Researcher: The target is NHP2-like protein 1: LLLTNRNSADSVVNPKAYPLADATLSKTILDLVQQAANYKQLRKGANEATKTLNRGISEFIVMAADAEPLEIILHLPLLCEDKNVPYVFVRSKQALGRACGVSRPVIATSVTIKEGSQLKPQIQSVQMAIERLLV

The starting nanobody is: QVQLVESGGGMVQPGGSLRLSCAASGFTEDDPYMSWVRRAPGKGPEWVSVILVDKDKTSYADSVEGRFTISRDNAKNTLYLQMNSLKPEDTALYYCARVRYIDESGAYIYWGQGTQVTVSS

The predicted pose of the binder on its target:
């Protein structure tokens, strides 16, 4: 295992934040989250993400690996597995918040299903990329 | 008005078993999951196990996988932790926990006073 998080106690990525998107995939995901917000296909927050999963209207879930404590969102991977919805972590709740178009951190978000969405090809591409990480 | 009451702790020899209970009251029915958390002497909290309330789907910390079993009784609003093959390292104050989200970035964590588990020969 090459990923020895650096030595600052407050900079270590929690290994439970699995799967963690690399820098390239993270940029792709965050750009899509921003577009999803513009197309009204985004719900922000762990509570809203949970609701979309229970309602069966989520395309995929993005979580922040630096949520404090991370355990407040770790039910989401379990729920995603139950609902067969792709999920992925990005490193920074600040970056996820910016992608959502808000000035505060966001610890989880859900890109939602919208019939006829122009984002469908990009959503499918991201779903496939995430699924390859979960294997 | 929200209350979580843990019980079932005690002293046990290595290799022994205990069953912890958590009675929950004052909650509305929309809690998506419950969990067990422990705090060993001189350490921070460790999430031991999680159960999704509606689906019986569970997850465990690596340190307890295969030895502990989380379960629930929805009719009694009670959470259980069956602990087998106990080790001295399992000595800790055990809490059941619930999360209430405040906004997109934060939450409160509710837990009770805890129940002490001590594993020693």
């Amino acid at each position: 295992l090459l990923l020895t998080n650096r030595n600052s106690a407050d900079s270590v990525v929690n290994p439970k934040a699995y799967p963690l998107a690399d820098a390239t995939l993270s940029k792709t995901i965050l750009d899509l989250v921003q577009q999803a917000a513009n197309y009204k296909q985004l719900r922000k927050g762990a509570n809203e993400a949970t609701k979309t999963l229970n309602r069966g209207i989520s395309e995929f879930i993005v979580m922040a690996a630096d949520a404090e404590p991370l355990e407040i969102i770790l039910h989401l991977p379990l729920l995603c597995e139950d609902k067969n919805v792709p999920y992925v972590f990005v490193r920074s709740k600040q970056a996820l918040g910016r992608a959502c178009g808000v000035s505060r951190p966001v610890i989880a978000t859900s890109v939602t299903i919208k019939e006829g969405s122009q984002l469908k090809p990009q959503i499918q591409s991201v779903q496939m990329a995430i699924e390859r990480l979960l294997v | 008005q929200v209350q979580l009451v843990e019980s079932g702790g005690g002293m046990v020899q290595p290799g022994g078993s205990l069953r912890l209970s958590c009675a929950a009251s004052g909650f509305t029915e929309d809690d998506p999951y419950m969990s067990w958390v422990r705090r060993a002497p001189g350490k921070g909290p460790e999430w031991v196990s999680v159960i999704l309330v509606d689906k019986d789907k569970t997850s465990y910390a690596d340190s307890v996988e295969g030895r502990f079993t989380i379960s629930r009784d929805n009719a009694k609003n009670t959470l259980y932790l069956q602990m087998n093959s106990l080790k001295p390292e399992d000595t800790a104050l055990y809490y059941c926990a619930r999360v209430r989200y405040i906004d997109e970035s934060g939450a409160y964590i509710y837990w009770g006073q805890g129940t002490q588990v001590t594993v020693s020969s």

Modeller: Every structure here, and every verdict on whether a swap helps or harms binding, is computed rather than measured.

Researcher: Numbering sequentially along each chain, what does the binder swap I109Q do?

Modeller: It is predicted to be deleterious, so the starting design remains the incumbent. Ile109 in CDR3 rests against the target's Pro69 and Ile72. Polar glutamine probably suits that greasy patch poorly, though the variant cannot be placed reliably.

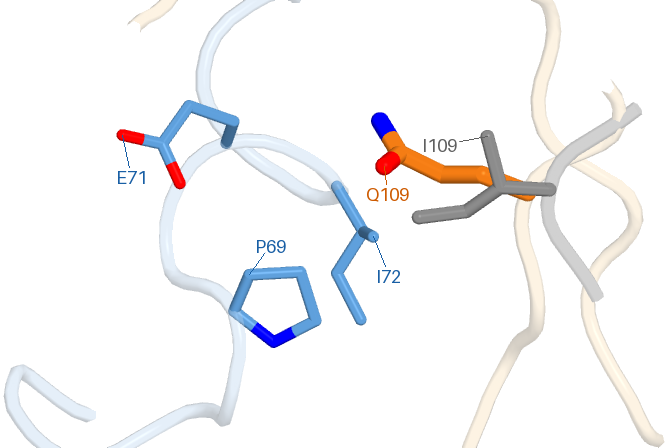
I109Q beside target Pro69, Glu71 and Ile72, with the old side chain gray, the new one orange and target residues blue. These views use one predicted model apiece and draw its polar contacts as dashes; a bond that most other predictions lack is treated as absent in the text.

Researcher: What about K57L/T58D/Y101N?

Modeller: That set is predicted to be deleterious and is dropped. Lys57 and Thr58 in CDR2 only graze the target, whereas Tyr101 in CDR3 nestles among its Ala46, Asn47, Ile72 and His75, hydrogen-bonding to His75 and the Ile72 backbone. Losing that ring is a plausible cause, but the swaps come together and the variant's docking is uncertain.

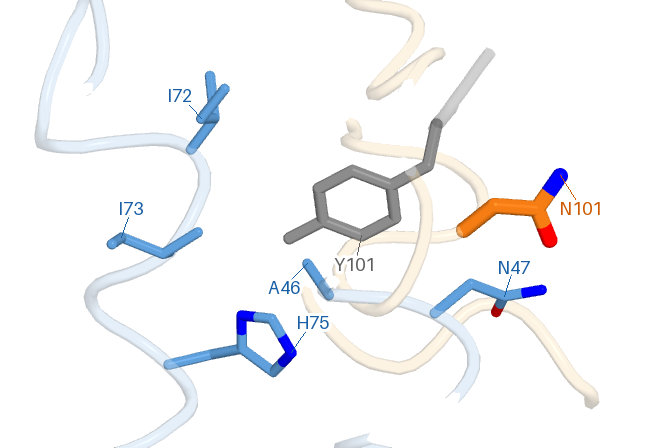
Y101N, laid onto the earlier pose, near target Ala46, Asn47, Ile72 and His75.

Researcher: And S59T in CDR2?

Modeller: The prediction is neutral, and Ser59 stays. Threonine's extra methyl turns a glancing touch on the target's Leu78 into firmer contact, apparently too small a gain to matter.

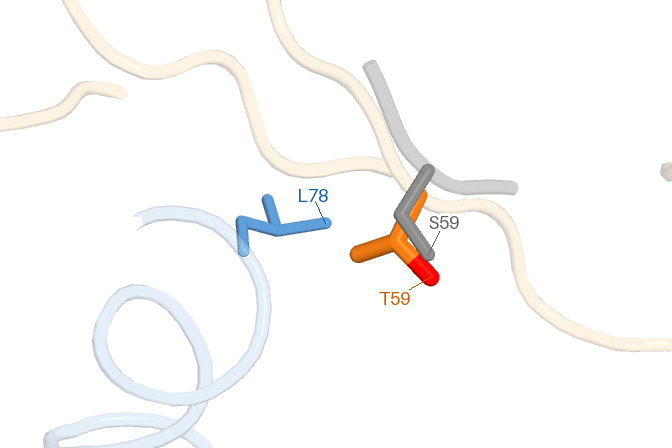
S59T beside target Leu78.

Researcher: How does Y33R fare?

Modeller: It is predicted to be deleterious and is discarded. Tyr33 in CDR1 leans on the target's His75 and hydrogen-bonds to its Ile72 backbone. A long, charged arginine may fit badly there, but no dependable pose shows how.

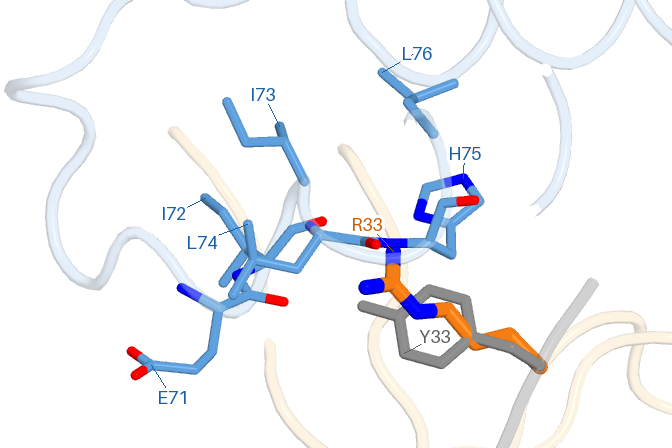
Y33R, laid onto the earlier pose, near target Glu71, Ile72 and His75.

Researcher: What happens with E104Y in CDR3?

Modeller: This swap is predicted to be beneficial and enters the incumbent. Both residues touch the target's Lys44 and Val106 and share a backbone hydrogen bond with its Ile107, but tyrosine trades contact with Gly45 for Val102. An uncharged side chain may sit more comfortably beside those valines than a carboxylate, which prefers water.

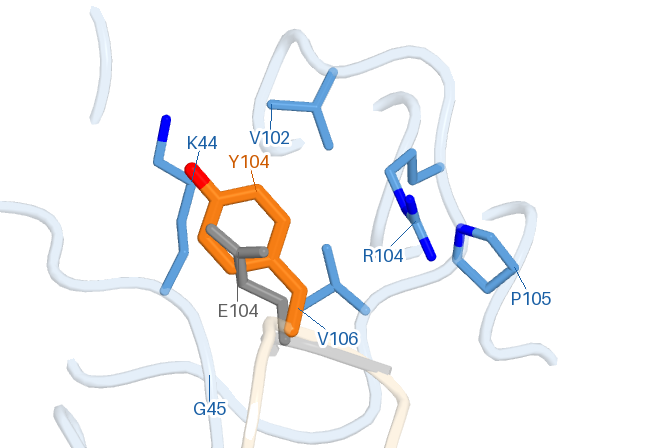
E104Y among target Lys44, Gly45, Val102 and Val106.

Researcher: And K55S in CDR2?

Modeller: It is predicted to be beneficial too, and is kept. Lys55 sits close to the target's Lys83, positive against positive. Serine removes that likely repulsion and hydrogen-bonds to the target's Asp82, and either effect could contribute.

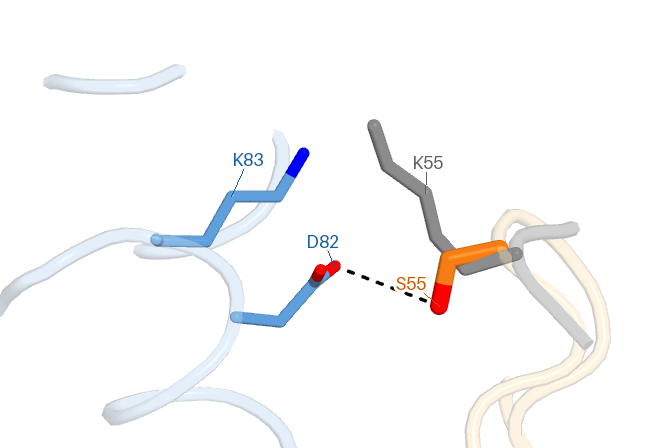
K55S beside target Asp82 and Lys83.

Researcher: What does Y104E do in this background?

Modeller: The reversal is predicted to be strongly deleterious, so Tyr104 stays. The backbone bond to the target's Ile107 survives, but contact shifts from its Val102 back to Gly45, and the binder's Lys57 no longer lies against target Leu78. Again, glutamate seems ill suited beside the valines.

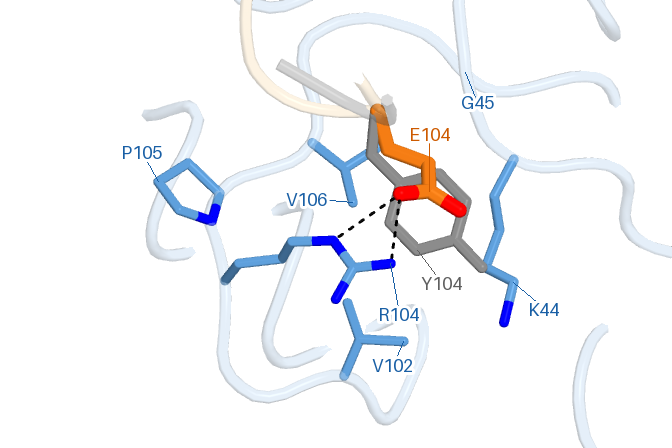
Y104E among target Lys44, Gly45, Val102 and Val106.

Researcher: How about Y33P/D56P/T58A?

Modeller: Together they are predicted to be beneficial, and all join the incumbent. Pro33 keeps contact with the target's His75 but gives up the hydrogen bond to its Ile72. In CDR2, position 56 has no steady contact either way, and position 58 still skims target Leu78. Elsewhere, binder Leu52 gains target Asp82, while binder Pro32 loses target Thr50. The prolines may stiffen the loops usefully, but no single swap can take the credit.

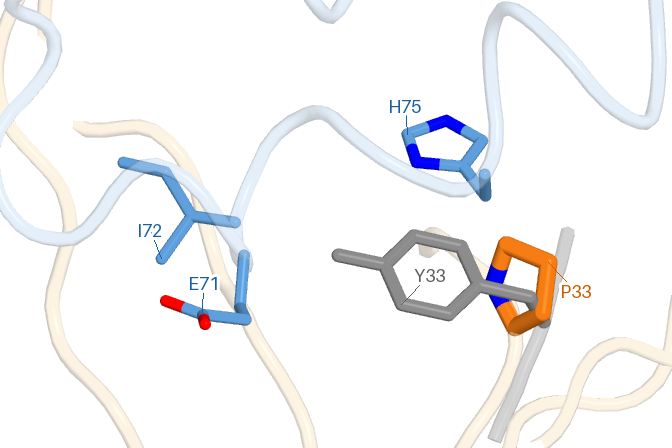
Y33P near target Glu71, Ile72 and His75.

Researcher: Then A58V?

Modeller: Valine is predicted to be deleterious, leaving Ala58 in place. Both merely brush the target's Leu78, but the neighbouring binder residue, Lys57, loses its salt bridge to target Asp82. The branched side chain may shift the loop, though its own contacts don't explain the result.

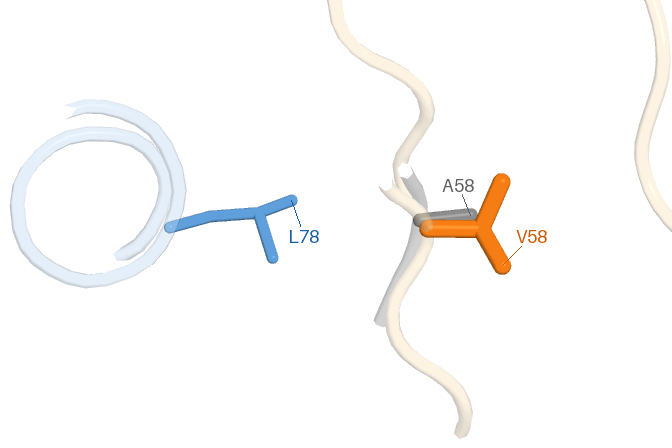
A58V beside target Leu78.

Researcher: What comes of L52K in CDR2?

Modeller: A strongly deleterious effect is predicted, and the incumbent stands. Leu52 lies against Leu78, Leu79 and Asp82 on a target helix. Lysine still reaches both leucines and forms a salt bridge with Asp82, while the binder's framework Trp47 gains target Pro69. Those gains probably cannot repay the cost of bringing a charge onto a hydrophobic patch.

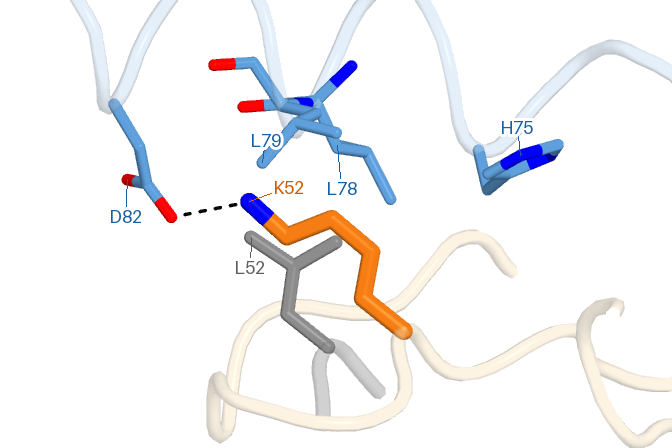
L52K against target His75, Leu78, Leu79 and Asp82.

Researcher: And the round with K57R/A58S/Y104E?

Modeller: It is predicted to be deleterious, and none of it is kept. Arg57 bridges to the target's Glu81 as well as Asp82, Ser58 still hardly meets target Leu78, and binder Ser105 gains a hydrogen bond to the target's Pro105 backbone. Glu104, however, loses tyrosine's contacts with target Val102 and Arg104. Its earlier showing alone makes it the likeliest cause.

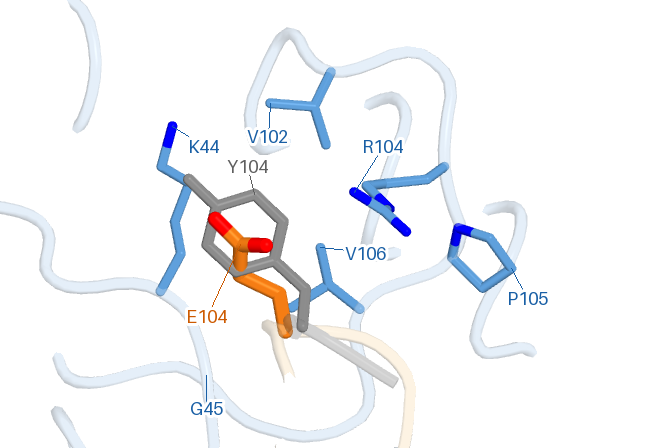
Y104E near target Lys44, Val102, Arg104 and Val106.

Researcher: What about Y104T?

Modeller: Threonine is predicted to be neutral, so the incumbent keeps tyrosine. Like glutamate, it touches the target's Gly45 instead of Val102 and Arg104, and holds the backbone bond to Ile107. It also hydrogen-bonds to the target's Pro105 backbone, while binder Tyr101 gains contact with Ile107. This suggests that avoiding the negative charge matters more than having a ring.

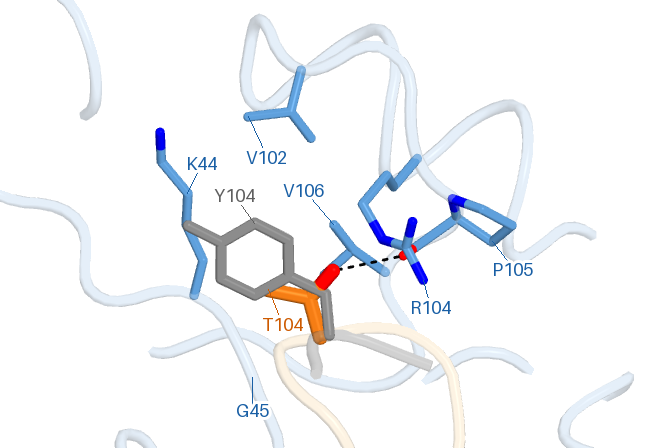
Y104T among target Lys44, Gly45, Pro105 and Val106.

Researcher: How does V50L in CDR2 turn out?

Modeller: It is predicted to be neutral and is not adopted. Leucine presses on the target's His75 and Leu78, which valine only grazes, but binder Tyr104 loses target Arg104. The extra bulk seems tolerated without being useful.

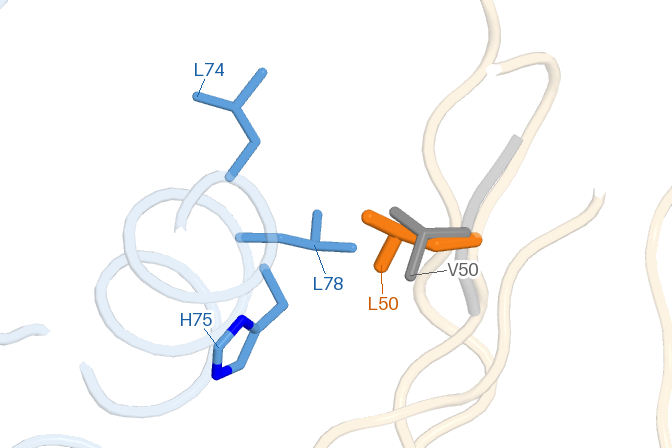
V50L beside target Leu74, His75 and Leu78.

Researcher: And L52W?

Modeller: Tryptophan is predicted to be strongly deleterious and is rejected. It leaves the target's Leu78, Leu79 and Asp82 and settles against Thr50 and His75 instead. The ring is presumably too large for the space leucine fills.

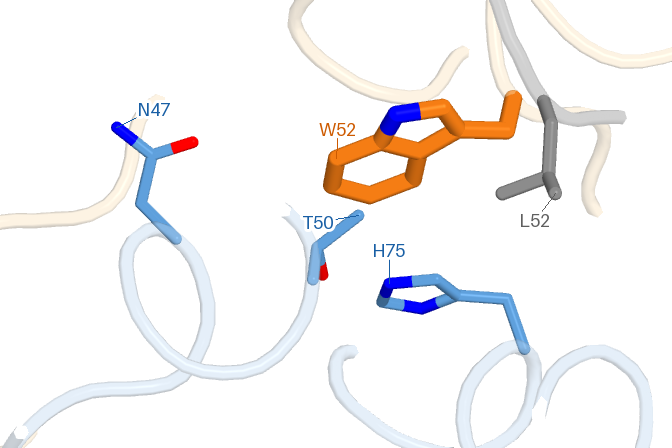
L52W, with the old binder laid onto the new pose, near target Asn47, Thr50 and His75.

Researcher: What of L52N?

Modeller: This too is predicted to be strongly deleterious, so Leu52 remains. Asparagine hydrogen-bonds to the target's His75 backbone but abandons Leu78, Leu79 and Asp82, and binder Lys57 loses its salt bridge. Since asparagine is close to leucine in size, the position appears to need hydrophobicity as well as fit.

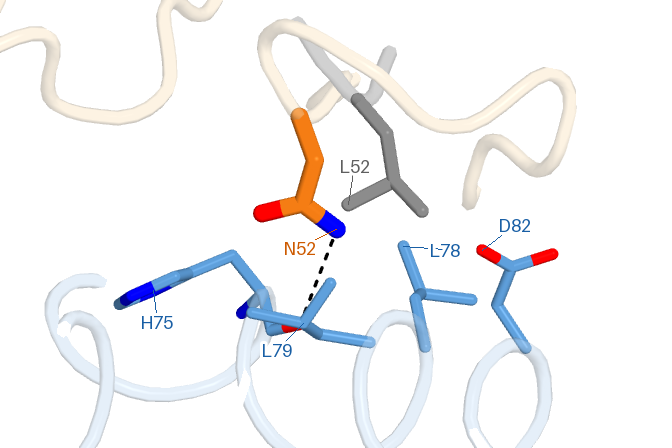
L52N near target His75, Leu78, Leu79 and Asp82.

Researcher: How does S55K/V99K/S105F do?

Modeller: The trio is predicted to be strongly deleterious and is set aside. In the incumbent, Ser55 hydrogen-bonds to target Asp82, while Val99 and Ser105 in CDR3 touch target Ile72 and Pro105 respectively. The variant has no trustworthy pose. Renewed repulsion at 55, a charge against Ile72 or crowding by phenylalanine could each play a part.

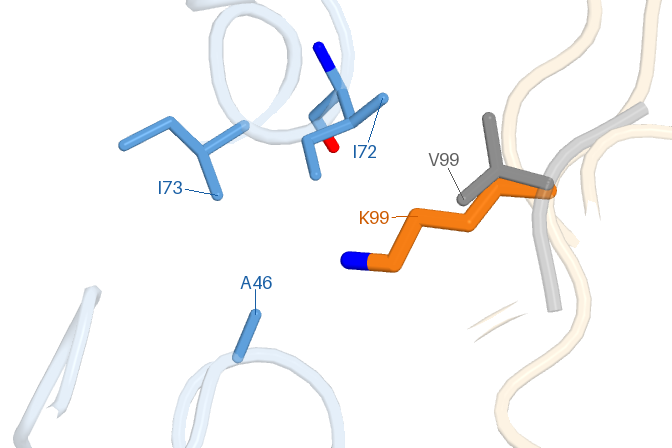
V99K, laid onto the earlier pose, near target Ala46, Ile72 and Ile73.

Researcher: And P32Y/V53A/G106S?

Modeller: This combination is predicted to be beneficial and becomes the incumbent. The positions lie in CDR1, CDR2 and CDR3 respectively, and none touches the target steadily before or after. Binder Leu52 gains target His75 and loses Asp82. The loops may settle differently, but the contacts leave the gain unexplained.

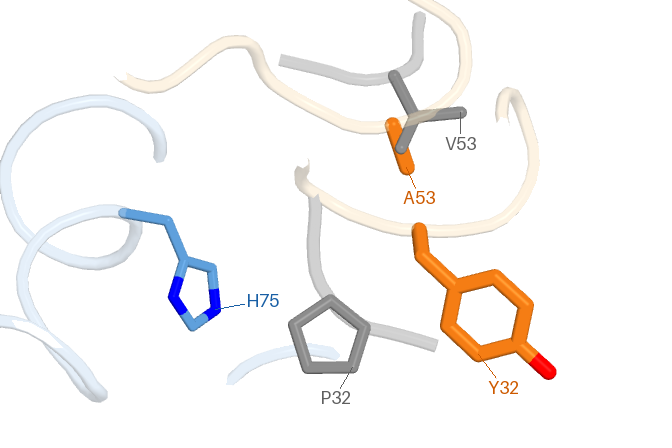
P32Y and V53A with target His75.

Researcher: What does K57I do?

Modeller: It is predicted to be neutral, and Lys57 is retained. Isoleucine exchanges the salt bridge to the target's Asp82 for close contact with Leu78 and Asp82. Packing can apparently stand in for the charge pair.

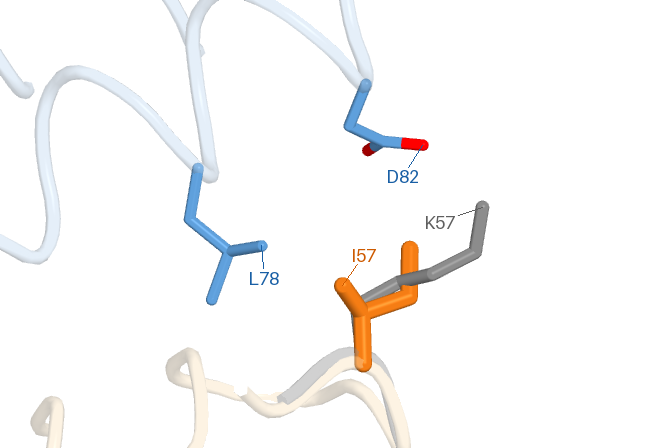
K57I beside target Leu78 and Asp82.

Researcher: Which design is best overall?

Modeller: The incumbent carrying P32Y/Y33P/V53A/K55S/D56P/T58A/E104Y/G106S. Together these swaps are predicted to be strongly beneficial relative to the start, and the interface is modelled with confidence.

Its sequence is: QVQLVESGGGMVQPGGSLRLSCAASGFTEDDYPMSWVRRAPGKGPEWVSVILADSPKASYADSVEGRFTISRDNAKNTLYLQMNSLKPEDTALYYCARVRYIDYSSAYIYWGQGTQVTVSS

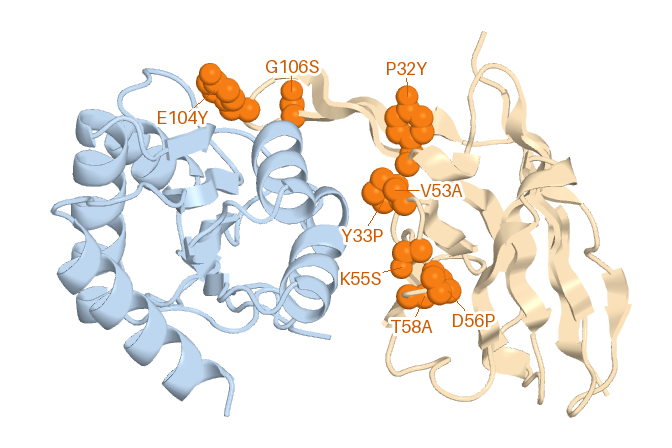
The final complex, with the target pale blue, the binder pale orange and side chains that differ from the start as orange spheres.

Researcher: What does this target want from a binder?

Modeller: The predictions favor largely nonpolar cover for its helical surface. Binder Leu52 meets target His75, Leu78 and Leu79, flanked by the binder's Pro33, Val50 and Ser59. Binder Val99, Tyr101 and Ala107 surround target Ile72, with the tyrosine also bonding to its backbone, and binder Trp47 rests on target Glu71. Binder position 104 pairs backbone to backbone with target Ile107 and does best uncharged, as tyrosine or threonine. Near the target's Asp82 and Lys83, serine is favored at binder position 55, while 57 accepts lysine or isoleucine.

On the binder, the predictions argue most strongly against a charged, polar or oversized residue at 52 and glutamate at 104. They also disfavor arginine at 33, lysine at 55, valine at 58 and glutamine at 109. At 52, neither a new salt bridge nor a new hydrogen bond is expected to make up for leucine's hydrophobic fit.